The target was a phage tail fibre protein N-terminal domain-containing protein.

Target sequence: MASTTTITKLSKNKILKARAGIKALPAVTQMAFGNGADGTPSENDNTLKNELLRKDLSSIEQVTDTNFRYICTLSREELANTAINEMALCDAEGDLVMIRTCSDKNKDDDEEMTFAFDDIF

Starting minibinder sequence: MDKIIKELLDFAADGTERYLRIDGKRIVWRSPRENKKGELYMYFQDIDGLTKEERDELYKAVEKKIKDKKVLKKLKKALENDKEKEIYIKVQ

Modelled complex:
Amino acid sequence: MASTTTITKLSKNKILKARAGIKALPAVTQMAFGNGADGTPSENDNTLKNELLRKDLSSIEQVTDTNFRYICTLSREELANTAINEMALCDAEGDLVMIRTCSDKNKDDDEEMTFAFDDIF
Amino acid sequence: MDKIIKELLDFAADGTERYLRIDGKRIVWRSPRENKKGELYMYFQDIDGLTKEERDELYKAVEKKIKDKKVLKKLKKALENDKEKEIYIKVQ
């Protein structure tokens, strides 16, 4: 399965509300991981198919004026012996901002894995 | 091509990185990178402090995941050099 990332419609709506002055845009604070991917993500999706773990971001990097990179590292024991194939950025309200599905990333218990989302305008 | 090698190429496509822990030391297992000719190489970084025993352990950890014997033979030969800070192994 090719790696495919999509921005949720809910996230787009929150951005538009913030630009219109209706409600402040919540910060992106966490990354979620799962093993239930069954196809490419839809912008209408608001959950992973089978979320197994949600974890605070390790770092946020400004790559360019219009590209921010969100990084989360899983320790050896986190999702050990798990085939990770879906992940998402989560905002401070717990909503998914963008969702990625990919081929199984088989994580053993002797590995750390670092995942990145680029949020690009 | 070994299925695990294909998985590593998918890691490269979305920027996912893998790290092994060998006796408490963190070893970077870089996703495969393509050279100008379209040839793919995978990398291991931060290996210059490993003892012979730790290098053998690294080989075994990779052997658990990669079944392509040609790739494993290249890795074993590359790990014989205890001065390298990083090694790269052609996978395609």

Every structure and effect reported here came from a computed prediction of the interface, not a measurement.

## Mutant 1

The F11V+D14E+R18S substitutions reduced predicted affinity relative to the starting design, the initial template. In the binder's first helix, F11 had rested against target K105 and M113 and D14 had paired with that lysine, while R18 on the first strand had paired with target E111. The mutant could not be placed reliably, and no single mutation could be blamed.

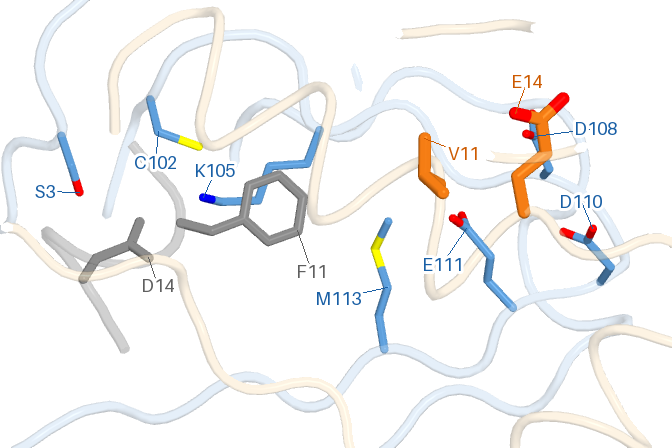
D14E and F11V on the template's pose near target S3, K105 and M113, with old side chains gray, new ones orange and target residues blue. These views use one predicted model apiece and draw its polar contacts as dashes; the description keeps to bonds found in a majority of the models.

## Mutant 2

As I read the prediction, Y19R was a loss for binding. Y19, on the first strand, had lain against target E112 and shared a backbone hydrogen bond with it. Arginine offered a complementary charge, yet no convincing complex emerged, leaving the cause unclear.

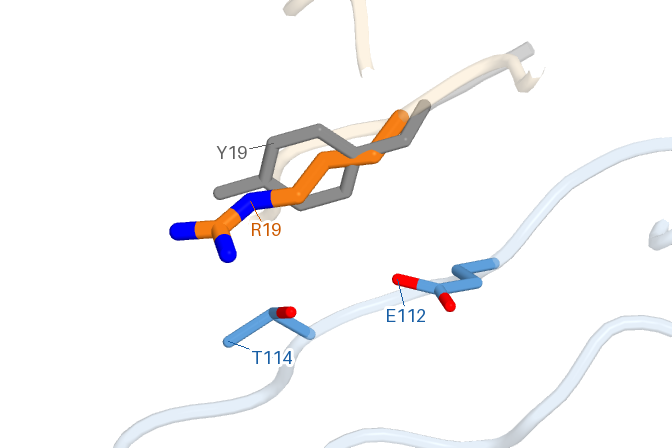
Y19R beside target E112 and T114.

## Mutant 3

E7V+F11Y+R21F was predicted to make the binder looser than the template. Valine could not reproduce the hydrogen bond from first-helix E7 to target N106, nor phenylalanine the salt bridge from first-strand R21 to target E112. With the binding mode unresolved, either loss or the added hydroxyl could have mattered.

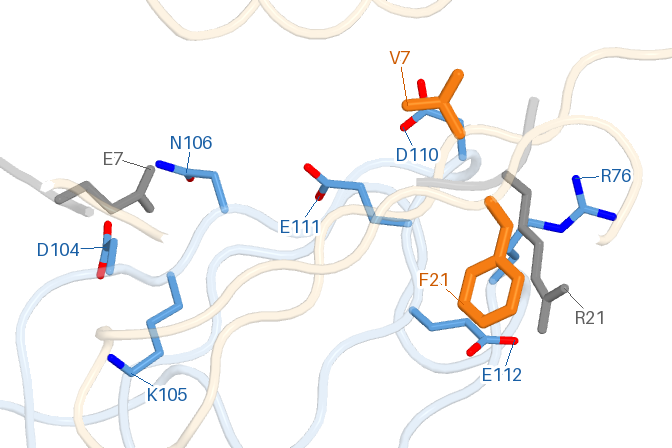
E7V and R21F on the template's pose near target R76, N106 and E112.

## Mutant 4

The E17Y substitution reduced predicted affinity for the target. E17, on the first strand, had held target T114 only backbone to backbone. Tyrosine could in principle do the same, so the contacts did not explain why this mutant lacked a dependable placement.

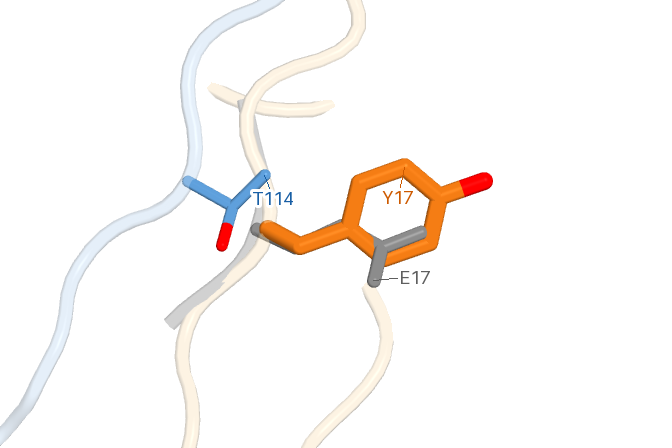
E17Y beside target T114.

## Mutant 5

The way I saw it, D10Q was a non-event for modelled binding. Glutamine at this first-helix position gave up a hydrogen bond to target S103 and only grazed S103 and K105, while binder R21 settled against target E112. The bond appeared dispensable, and the template stayed.

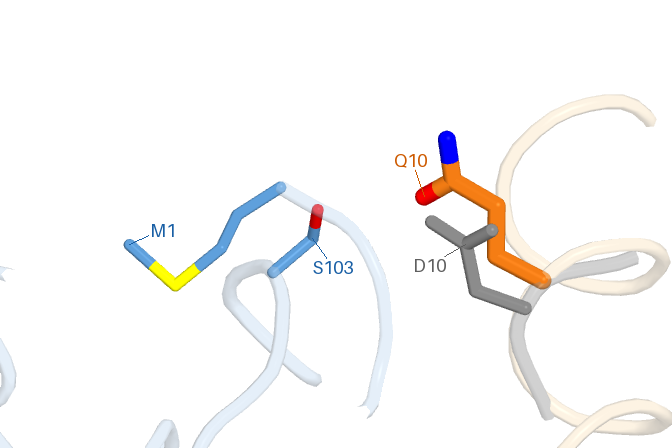
D10Q near target M1 and S103.

## Mutant 6

Y19F left the binder neither tighter nor looser in the prediction and was not adopted. Phenylalanine kept both the backbone bond and the packing with target E112, suggesting that the tyrosine hydroxyl contributed little.

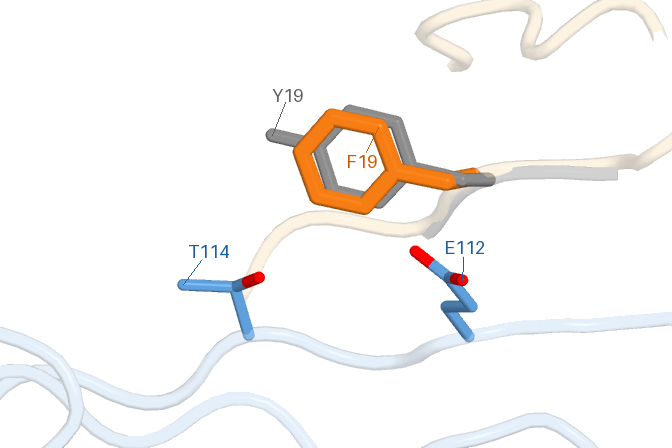
Y19F beside target E112 and T114.

## Mutant 7

The A61I+K64F+K65R substitutions in the second helix reduced computed affinity. A61 had only brushed target D110, whereas K64 had formed a salt bridge with it and K65 had engaged the target's whole acidic patch of D108, D110 and E111. Removing a positive charge there may have hurt, but the mutations came together and gave no trustworthy complex.

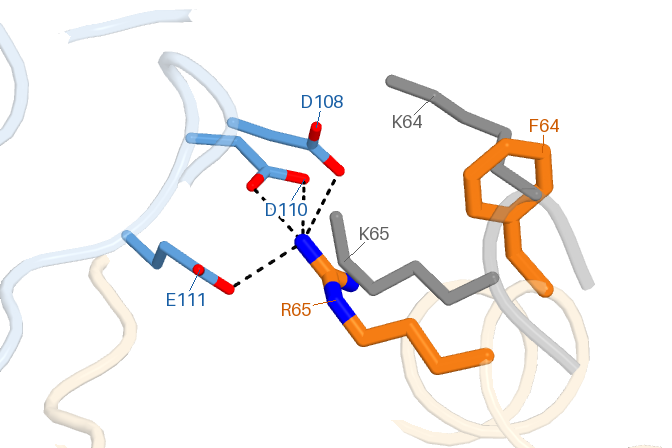
K64F and K65R near target D108, D110 and E111.

## Mutant 8

I read E17Q as a non-event for predicted binding, and it was not kept. The backbone bond to target T114 survived, so the charge seemed unnecessary. Elsewhere, binder E7 gained packing against target N106 and binder D10 lost its bond to target S103.

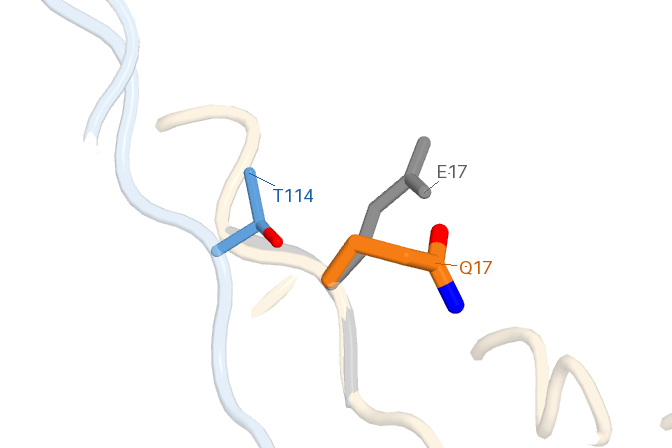
E17Q beside target T114.

## Mutant 9

R18N was expected to make a looser binder than the template. Short, neutral asparagine could not replace the arginine's salt bridge to target E111. That was a plausible cause, although the mutant's position on the target was uncertain.

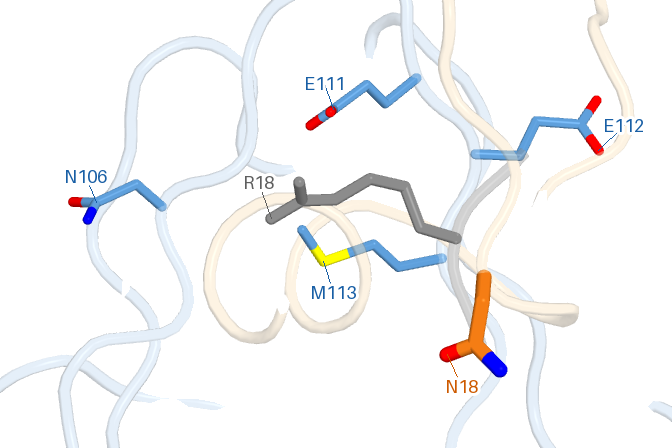
R18N on the template's pose near target N106, E111 and M113.

## Mutant 10

The E17L substitution lowered predicted affinity and left no well-defined complex. Leucine and tyrosine had now both fared worse where glutamine was tolerated. This suggested a preference for a flexible polar side chain, which the backbone bond to target T114 alone did not explain.

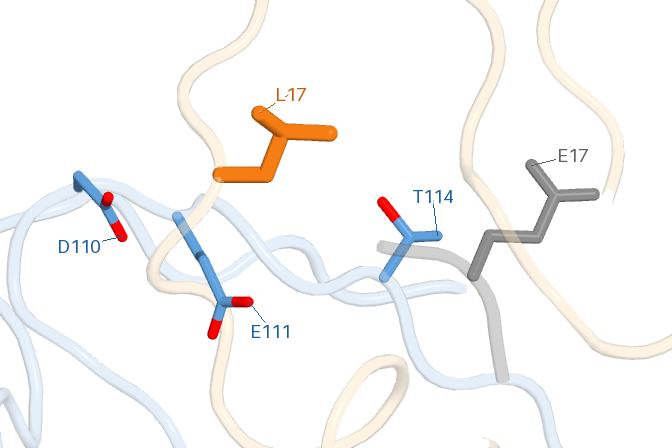
E17L on the template's pose, with target D110, E111 and T114.

## Mutant 11

The way I saw it, R21I was a large gain for predicted binding, and it became the template. Isoleucine surrendered the salt bridge to target E112 but kept the contact with target R76 and the backbone bond to target D110. It also packed against target D110, E111 and E112. A compact, strand-favoring side chain probably fitted the carbon portions of these charged residues better than arginine had.

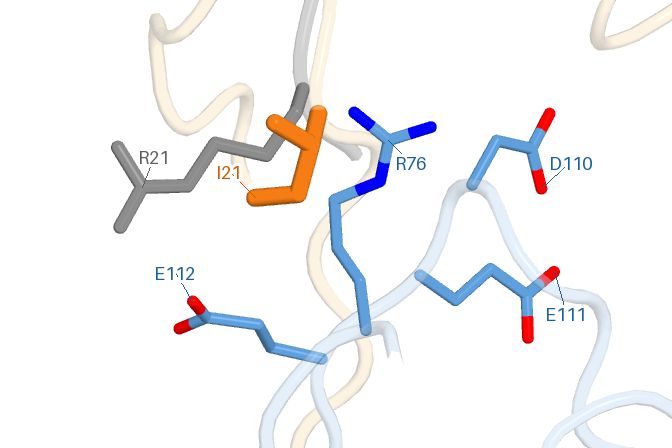
R21I among target R76, D110, E111 and E112.

## Mutant 12

I21K was predicted to make the binder far looser than the new template. Lysine restored the salt bridge to target E112 but lost the packing against target D110 and E111, and binder K65 also stopped packing against that E111. Close fit apparently mattered more here than charge pairing.

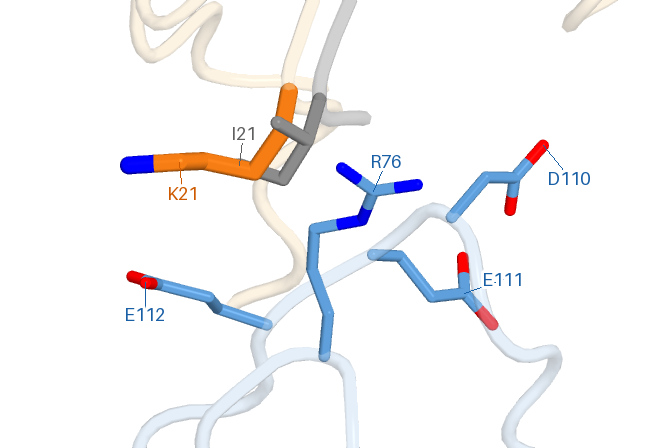
I21K among target R76, D110, E111 and E112.

## Mutant 13

The D14S substitution sharply reduced computed affinity. Aspartate had formed a salt bridge with target K105, hydrogen-bonded to target S3 and nestled against S3 and R100. Serine managed only a backbone hydrogen bond to target R100, and binder loop residue T16 lost its hold on target K105. The carboxylate seemed to anchor this cluster.

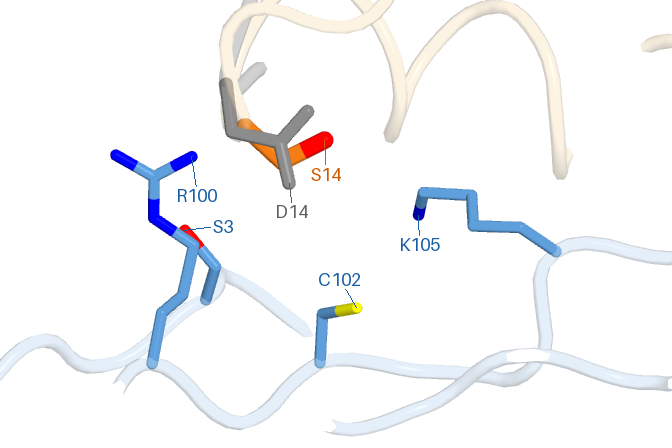
D14S near target S3, R100 and K105.

## Mutant 14

I took Y19H+L20K+K65R to be a large loss for modelled binding. H19 kept its backbone bond but no longer packed against target E112. K20 formed salt bridges across the acidic patch, which leucine had only skimmed, while R65 traded target D110 for the backbone of target N106. Extra salt bridges thus did not guarantee improvement, though the responsible mutation was unclear.

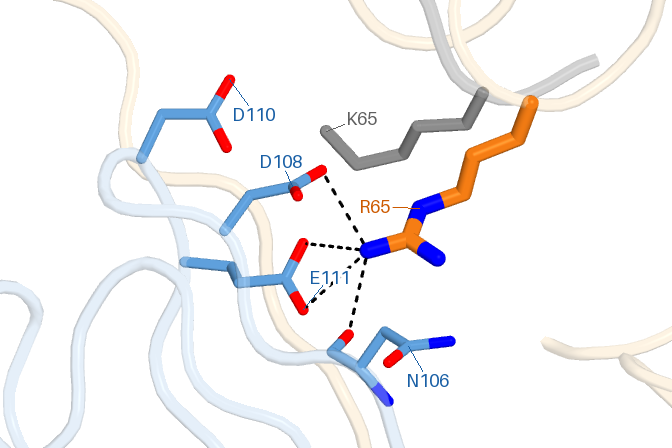
K65R near target N106, D108, D110 and E111.

## Mutant 15

R18Q+Y19I+K65N made the binder far looser than the template in the prediction, with no credible docking. The mutations removed two positive charges facing the acidic patch and the ring lying against target E112. Weaker charge complementarity was one possible reason.

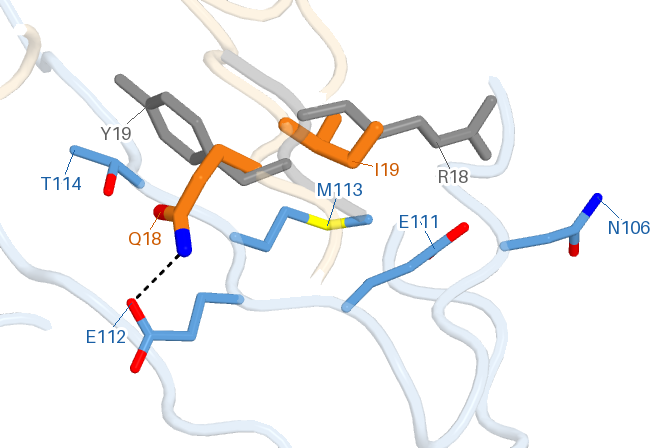
R18Q and Y19I near target N106, E111 and E112.

## Mutant 16

The E17Y+L20K+K65Y substitutions greatly reduced predicted affinity and left the complex undefined. E17Y had already been unfavorable alone, and Y65 could not retain the lysine's salt bridges to the acidic patch. A new charge at binder position 20 evidently did not compensate.

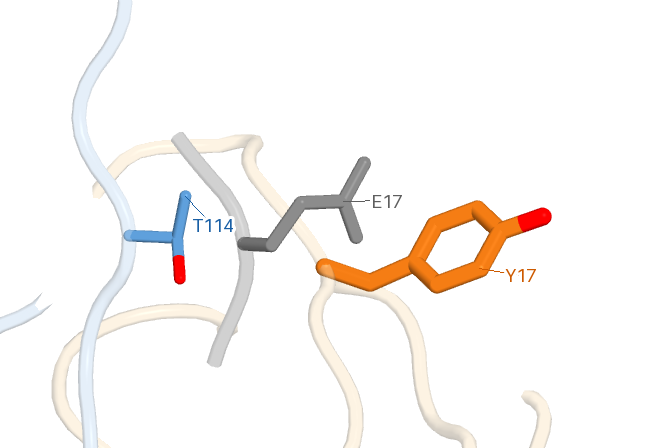
E17Y on the template's pose beside target T114.

## Mutant 17

As I read it, F11D was a gain for predicted binding, and it joined R21I in the template. Aspartate replaced the ring's packing against target K105 and M113 with a salt bridge to that lysine. Binder E7 now leaned on target K105, and binder R18 on target M113. The new charge pair probably helped while neighbors took over the packing.

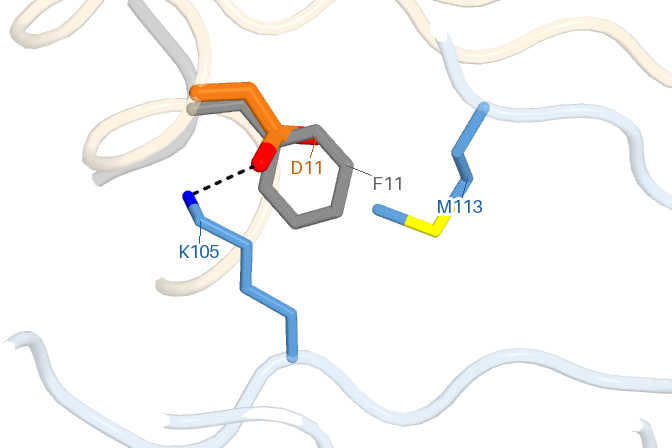
F11D beside target K105 and M113.

## Mutant 18

K65R alone was predicted to make the binder neither tighter nor looser, so the template stood. Arginine kept the salt bridges to target D108 and E111, added one to D110 and packed against E111, while binder E7 lost contact with target K105. Either positive side chain appeared adequate.

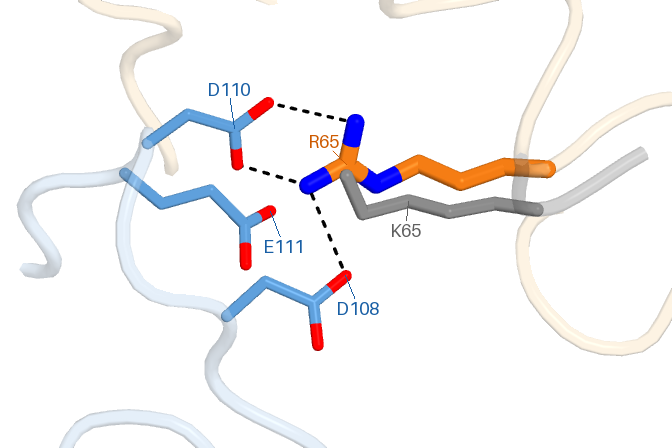
K65R facing target D108, D110 and E111.

## Mutant 19

The Y19K+F44L+K65R substitutions enhanced predicted affinity and were all carried forward. K19 kept the backbone bond to target E112 without the ring's packing, and R65 added a salt bridge to target D110. Position 44, on the binder's third strand, made no consistent target contact before or after. Since K65R alone had been neutral, the gain presumably needed at least one other mutation, but the contacts did not show which.

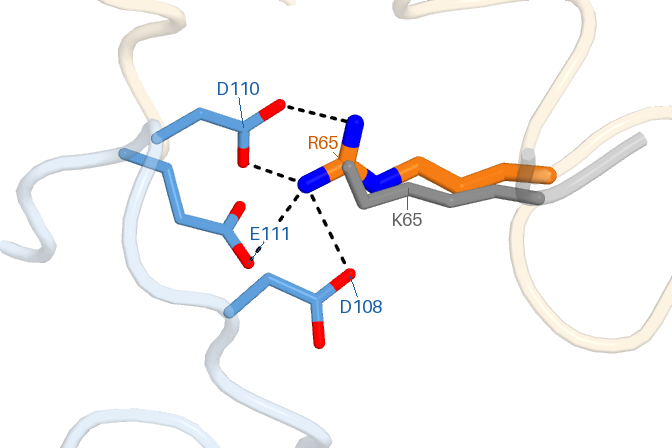
K65R beside target D108, D110 and E111.

## What the predictions favored

The best design was mutant 19, which carried F11D+Y19K+R21I+F44L+K65R. Its interface was modelled with confidence, and its predicted binding far exceeded that of the start.

Final sequence: MDKIIKELLDDAADGTERKLIIDGKRIVWRSPRENKKGELYMYLQDIDGLTKEERDELYKAVEKRIKDKKVLKKLKKALENDKEKEIYIKVQ

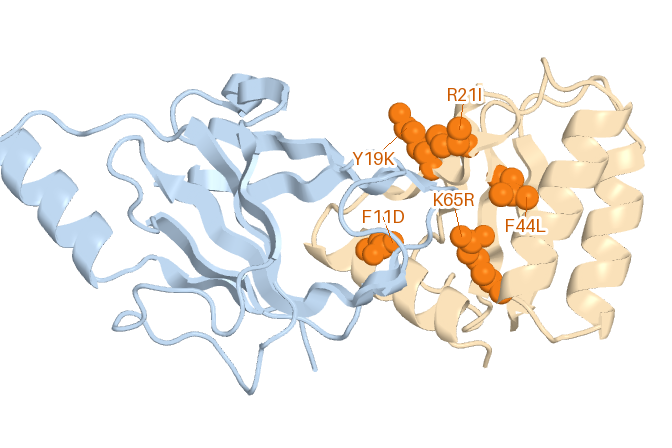
The final complex, with the target pale blue, the binder pale orange and side chains changed from the start as orange spheres.

The predictions favored a binder strand whose backbone at positions 17, 19 and 21 paired with target T114, E112 and D110. Position 21 did best with isoleucine rather than arginine or lysine, and position 17 with glutamate or glutamine rather than leucine or tyrosine. Position 19 followed no simple rule: tyrosine and phenylalanine were equivalent, arginine alone was unfavorable, and lysine was accepted in combination.

Around that strand, they favored complementary charges. Target K105 was best met by aspartates at binder positions 11 and 14, with E7 and T16 packed alongside, and serine at 14 was costly. The target's D108, D110 and E111 suited binder R18, K64 and either lysine or arginine at 65. Removing those positive charges was a change to avoid, since every mutant that did so was predicted to bind more weakly.